Q: The target is a DUF4326 domain-containing protein from Actinomycetes, possibly a single domain of it: MAGKRLQQSRRRGGHLPPGAKSVAGTSRWANPYRPPSGQRSPEANAAAVAAYRKYLAEHPELVEQAREELAGHDLACYCAPDLPCHVDVLLEILASDTKETA

The starting nanobody, numbered sequentially along its chain, is: QVQLVESGGGSVQAGGSLRLSCAASGSISDLDVLGWFRQAPGKEREGVAALDTETRRTYYANSVKGRFTVSLDNAKNTVYLQMNSLKPEDTALYYCAAFQVYGYYPGKPDSSWYWGQGTQVTVSA

Backbone model:
Amino acid sequence: MAGKRLQQSRRRGGHLPPGAKSVAGTSRWANPYRPPSGQRSPEANAAAVAAYRKYLAEHPELVEQAREELAGHDLACYCAPDLPCHVDVLLEILASDTKETA
Amino acid sequence: QVQLVESGGGSVQAGGSLRLSCAASGSISDLDVLGWFRQAPGKEREGVAALDTETRRTYYANSVKGRFTVSLDNAKNTVYLQMNSLKPEDTALYYCAAFQVYGYYPGKPDSSWYWGQGTQVTVSA
């Protein structure tokens, strides 16, 4: 079963649930094209996600590593749950690998 | 280059509805994100709604969620914003916007935002 998107806290003392993995900050799966601080919006976040998709298309080794390391885990980023985030791209990729097929 | 032209703005009483249109002059199929921003007098411009053209997912600012709907008509090269249950706080100049990623080069993507000139929405109490 594919993991879920979680929002992690920027506040001191915030923790992820057991088994969840952050894909933000210093993670190798962090979005290098995220908008500057203070530019959070549906449009800016969607633009950053679109750029992230093209970035991953050029880095198939990173996608393979994500399938190996992230599959089955809930994934966390800082974005508000109702905004698009690069974590959605990762979850889409991992969901295509969780199909039960012969 | 893409040119964006908004229409459909106007005055309406609180609780009313308006539908904004944004016609694109270039190929809308080459755009990655379509969306709406707004700016009220004395305030910073804020994002309202966005549509990812690849996944067709839509996203909304919390202040408009459940009341506004963004949609795309590819055949007409037009993006819409349906605004229901309007409040005086929705009064603003509304801008259509589009984002395109041209490619990836070492360091950062080559990308651009395109903006319309805006259409005024006024909601009276």

A: All structures and binding changes here are computed predictions, not experimental observations.

Q: What happens with G35R/F99T in the binder?

A: G35 in CDR1 only grazes target E43, while F99 in CDR3 rests against target A47. The modelled interface deteriorates, and the mutant has no reliable placement. Arginine may crowd the space that glycine leaves, or threonine may cover the alanine poorly, but the two effects cannot be separated. The starting design remains the current lead.

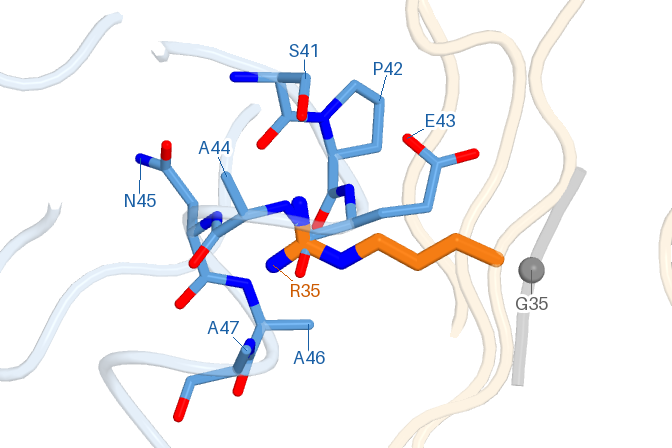
G35R laid onto the earlier pose beside target S41 to A47, with the old side chain gray, the new one orange and target residues blue. Throughout, dashed lines are the polar contacts of just the one model drawn; a bond that most other predictions lack is treated as absent in the text.

Q: And Y59Q, in CDR2?

A: The tyrosine lies against target loop residues L83 and P84. With this replacement the modelled interface improves. Glutamine keeps P84, gives up L83, and reaches target P42 and N45, forming a hydrogen bond to N45. Its flexible, polar side chain probably helps by linking the loop and the neighboring helix. This mutant becomes the current lead.

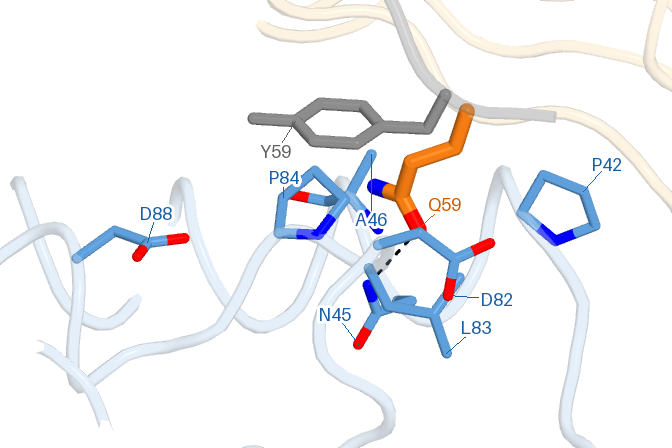
Y59Q with target P42, N45, L83 and P84.

Q: What does V33I do?

A: V33 in CDR1 sits against A46 on a target helix. The modelled interface deteriorates sharply, leaving no dependable pose. Isoleucine adds only one carbon, which suggests a close fit with little spare room. The valine stays.

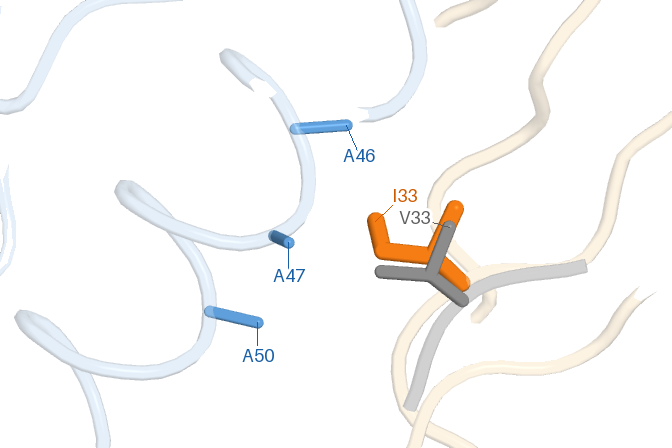
V33I near target A46, A47 and A50.

Q: How does T55Y fare?

A: T55 in CDR2 makes only glancing contact with target R53 and E92. Here the modelled interface deteriorates, and the binder's position becomes uncertain. A large ring may suit this charged spot poorly, though such faint contacts explain little. T55 is retained.

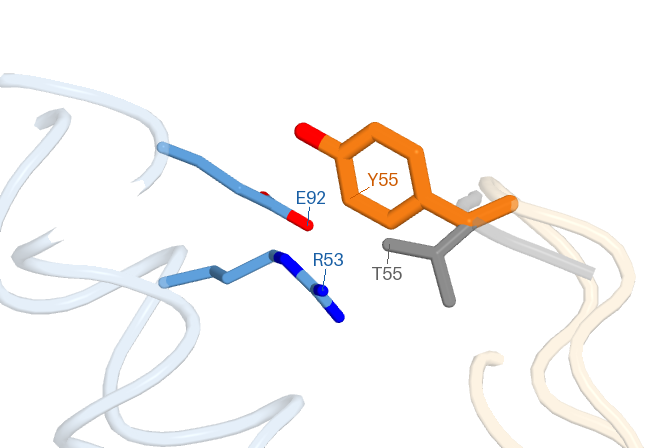
T55Y beside target R53 and E92.

Q: What about V33F?

A: This again replaces the valine against target A46. The result is a large deterioration of the modelled interface, with no convincing pose. Isoleucine and phenylalanine both preserve hydrophobic character, so size or shape is the likelier problem. The current lead is unchanged.

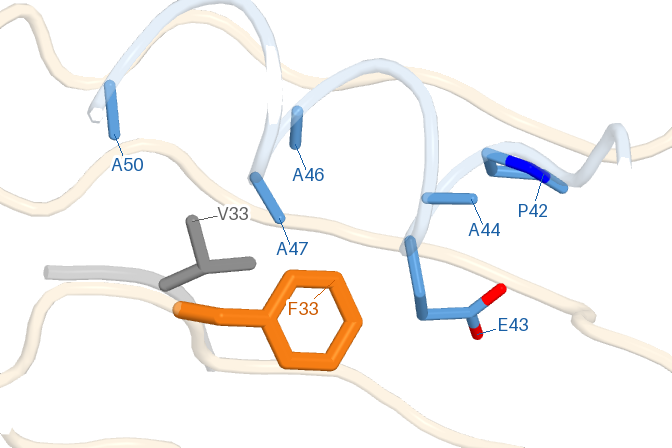
V33F laid onto the earlier pose near target E43, A46, A47 and A50.

Q: What follows from V33P/G107S/W113N?

A: Besides V33 on target A46, this changes two CDR3 residues: G107, which brushes target Y33, and W113, which lies against target E43 and A47. The modelled interface deteriorates severely, and no pose can be trusted. Proline could distort the backbone, and asparagine lacks tryptophan's broad surface, but no single replacement can be blamed. None is kept.

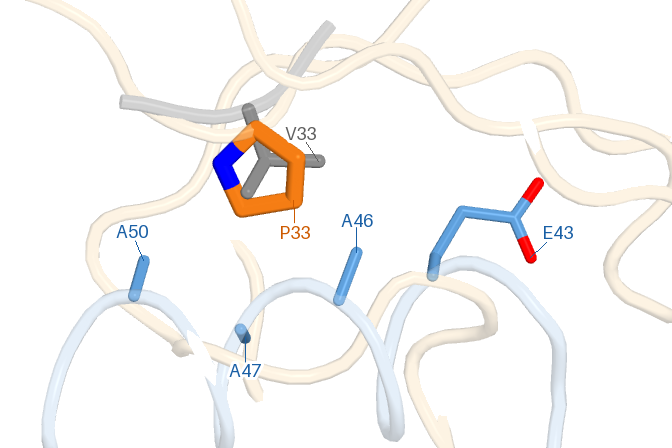
V33P laid onto the earlier pose near target E43, A46, A47 and A50.

Q: How does F99N compare with the current lead?

A: It replaces the ring covering target A47. The modelled interface deteriorates greatly, without a settled pose. An alanine's methyl group offers an amide no hydrogen-bond partner, so the site probably needs nonpolar cover. The earlier mutant containing F99T fits that reading, and F99 stays.

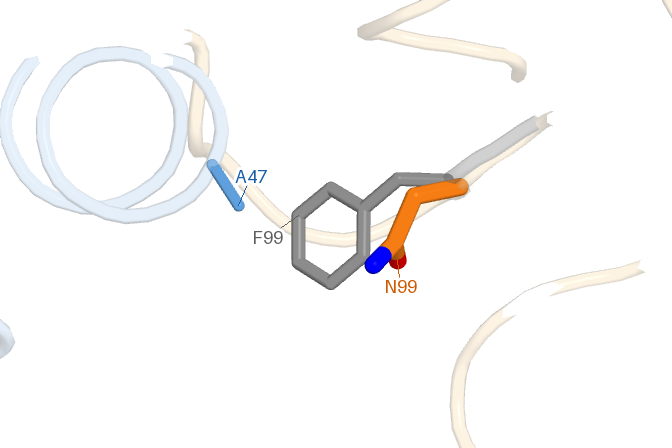
F99N laid onto the earlier pose beside target A47.

Q: What is predicted for Q59Y/V101D/K108L?

A: Q59 touches target P42, N45 and P84, with its hydrogen bond to N45. In CDR3, V101 leans on target K54 and shares a backbone hydrogen bond with it, while K108 skims target Y33. Together the replacements make the modelled interface deteriorate steeply, and the docking is unreliable. Aspartate might seem a natural partner for lysine, yet a charge in a packed position can be costly. That is only one possible cause among three changes, and all are dropped.

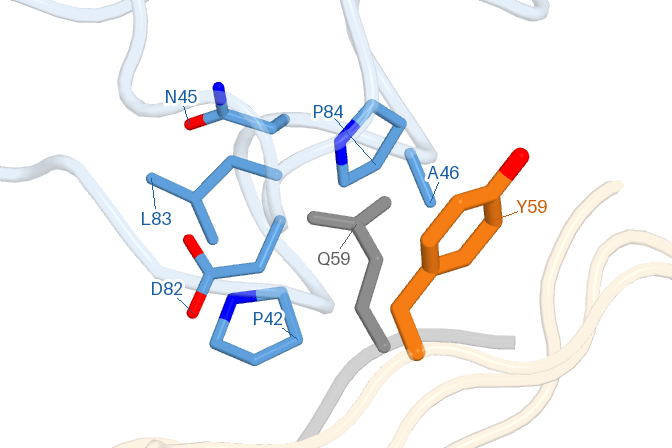
Q59Y with target P42, N45, L83 and P84.

Q: And D52N/Y104F?

A: D52 in CDR2 forms a salt bridge with target R53, and Y104 in CDR3 nestles against target Y33 and Y55. The modelled interface deteriorates substantially, with no credible pose. Both replacements nearly preserve shape, but one removes a charge and the other a hydroxyl. Losing the salt bridge is a plausible cause, although it is not isolated. Both original residues stay.

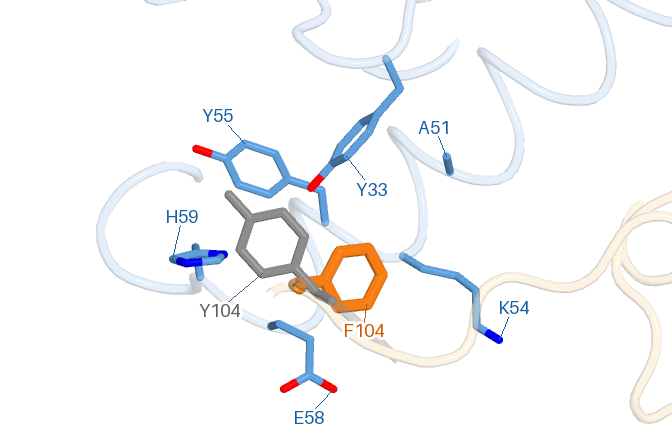
Y104F among target Y33, K54, Y55 and E58.

Q: Where does T55E/Q59T leave the design?

A: T55 is at the fringe of target R53 and E92, and Q59 spans target P42, N45 and P84. This pair makes the modelled interface deteriorate, and the arrangement is left in doubt. Glutamate would face both an attractive and a repulsive charge, while threonine may be too short to reach N45. Either could matter, and the current lead stands.

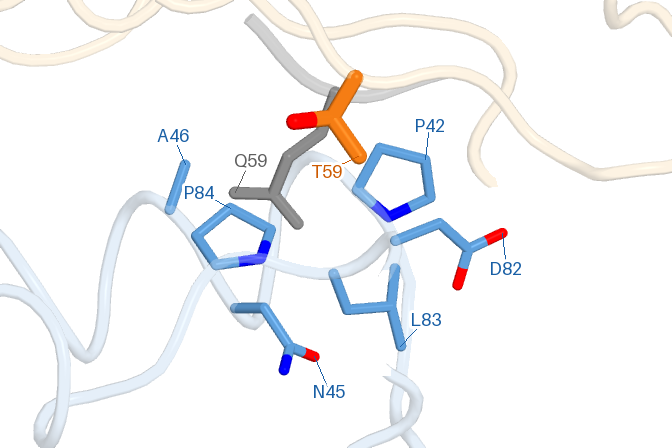
Q59T near target P42, N45 and P84.

Q: What does P109F change?

A: P109 in CDR3 rests on target loop residue Y33. The modelled interface improves. Phenylalanine holds on to Y33 and also reaches target A51 in the helix, so the larger ring appears to fill a hydrophobic space between them. This mutant takes over as the current lead.

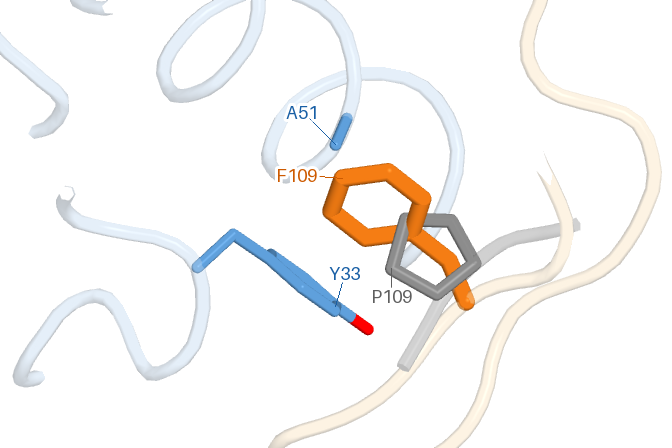
P109F with target Y33 and A51.

Q: How about Q59W?

A: The glutamine still contacts target P42, N45 and P84. With tryptophan, the modelled interface deteriorates. The ring meets target A46, L83 and P84, but loses P42 and N45, including the hydrogen bond. Elsewhere, binder W113 gains target A47, while binder R57 leaves target P84 and an unfavorable approach to target R5. The extra bulk apparently fails to make up for the lost contacts, so Q59 stays.

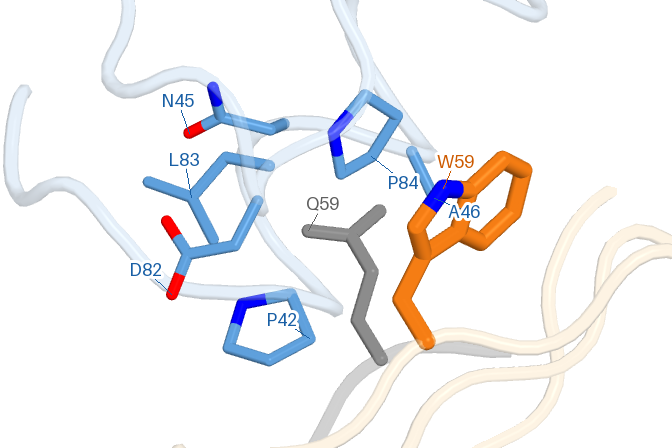
Q59W among target P42, N45, A46, L83 and P84.

Q: What comes of G35K?

A: G35 is only just in contact with target E43. The modelled interface deteriorates drastically, and no stable placement emerges. Both mutants with a long, positive side chain here fare poorly despite the nearby glutamate, which suggests that space matters more than charge pairing. Glycine is kept.

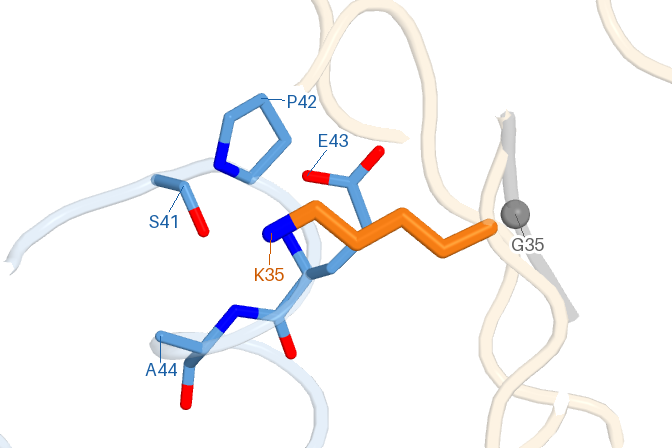
G35K laid onto the earlier pose beside target S41 to A44.

Q: And G107A?

A: G107 lightly touches target P32 and Y33. The modelled interface is essentially unchanged. Alanine makes no lasting target contact. Binder R57 trades its proximity to target R5 and P84 for a salt bridge with target E92, binder F109 moves from target A51 to A47, and binder W113 gains A47 too. These shifts seem to balance out, and the replacement is not carried forward.

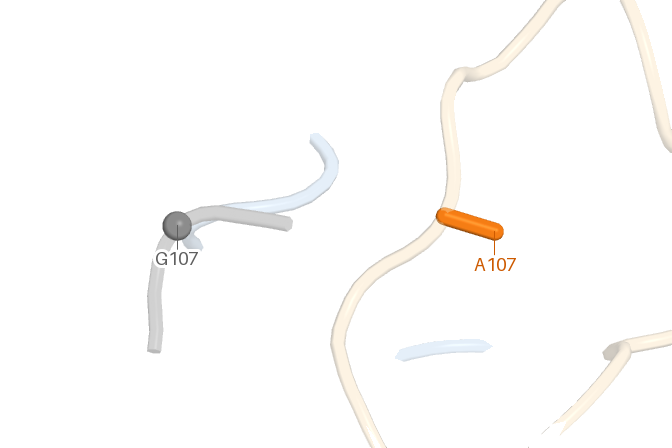
G107A, with the old binder laid onto the new pose and no target residue close enough to draw.

Q: What is the effect of E54T/Q100R/Y102R?

A: E54 in CDR2 grazes target R53, while Q100 and Y102 in CDR3 have no persistent target contact. The modelled interface improves. Threonine still only grazes R53, and neither arginine engages the target steadily. Binder V101 gains target A50, and binder Y104 moves from target K54 and E58 to Y33 and A51. Binder D32 stops packing against target K54. The benefit may come indirectly from reshaping CDR3, but the contacts cannot assign credit. All three replacements enter the current lead.

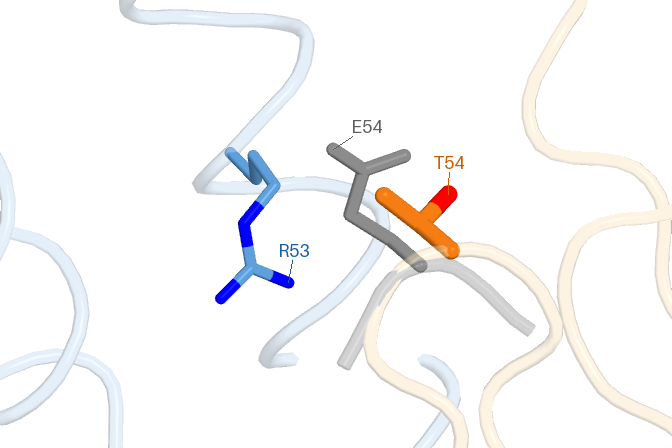
E54T beside target R53.

Q: What happens with Q59Y/P106G?

A: Q59 has its contacts with target P42, N45 and P84, and P106 in CDR3 lies against target Y33. The modelled interface improves, and the pose shifts. Tyrosine touches P42 and P84 without the N45 hydrogen bond, while glycine makes no regular contact. Binder F99 gains target Y33, and binder Y104 exchanges target Y33 and A51 for P32. Binder D32 gives up its salt bridge with target K54 and settles against target A50.

Glycine may let CDR3 relax into a different fit. Since glutamine earlier outperforms tyrosine, the preference at 59 may depend on the pose, though neither replacement is isolated here. This becomes the current lead.

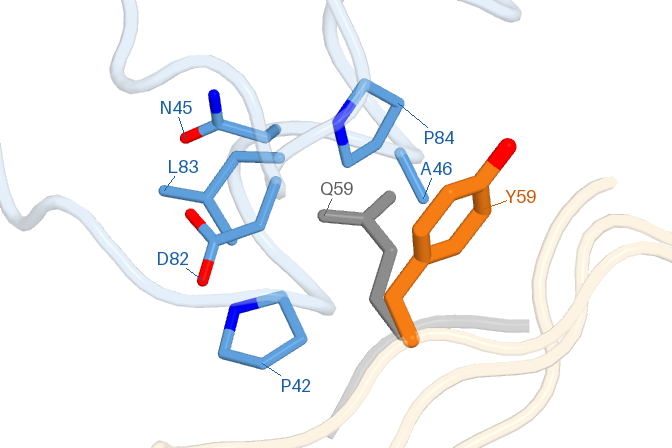
Q59Y near target P42, N45 and P84.

Q: And A50R/V101L?

A: Binder A50 in CDR2 fits against target P42 and E43, and V101 lies along target A50, A51 and K54. The modelled interface deteriorates heavily, with no well-defined pose. Both replacements add bulk close to the target helices, so crowding is plausible at either site. Neither is kept.

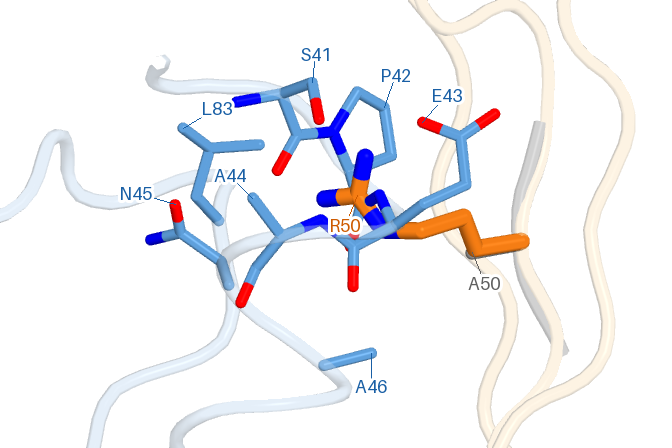
A50R laid onto the earlier pose near target P42, E43, A46 and L83.

Q: Which design is best overall?

A: It is the mutant produced by Q59Y/P106G. Relative to the start it carries E54T/Q100R/Y102R/P106G/P109F, with position 59 back at tyrosine. Its modelled interface is greatly improved and confidently predicted. The sequence is: QVQLVESGGGSVQAGGSLRLSCAASGSISDLDVLGWFRQAPGKEREGVAALDTTTRRTYYANSVKGRFTVSLDNAKNTVYLQMNSLKPEDTALYYCAAFRVRGYYGGKFDSSWYWGQGTQVTVSA

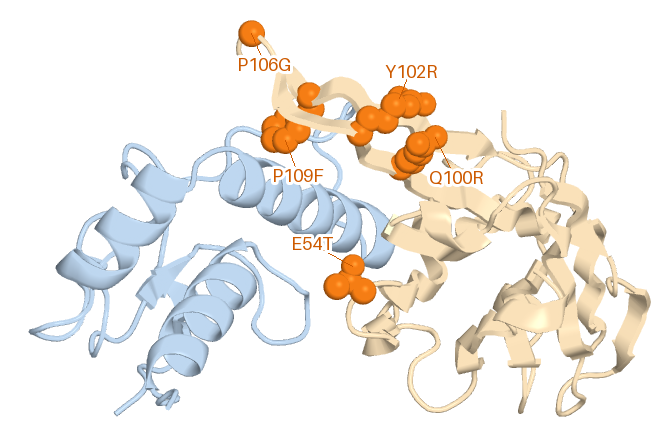
The whole final complex, with the target pale blue, the binder pale orange and side chains that differ from the start as orange spheres.

Q: What does this target want from a binder?

A: The predictions favor close, nonpolar cover of the target's alanine-rich helical face. Binder V33 meets target A46, F99 and W113 cover A47, and V101 lies across A50, A51 and K54. Aromatic rings extend this patch toward the adjacent loop: binder F109 contacts target P32, Y33, A51 and Y55, while binder Y104 touches P32, Y55 and H59 and makes a backbone hydrogen bond with E58.

Target E43 is held by backbone hydrogen bonds from framework residues V48 and A49, with binder F37 and A50 alongside. Salt bridges join binder D52, R57 and K65 to target R53, E92 and D82, respectively. Binder position 59, beside target P42 and P84, suits glutamine or tyrosine depending on context, while tryptophan does less well than glutamine.

The clearest things to avoid are enlarging binder V33, putting a long charged side chain at G35, placing a small polar one at F99, and adding a ring at T55. Combined replacements also suggest, less firmly, keeping A50 and V101 compact and D52 charged. The predictions favor added bulk where there appears to be room, as at binder position 109, and small side chains where the surfaces already meet.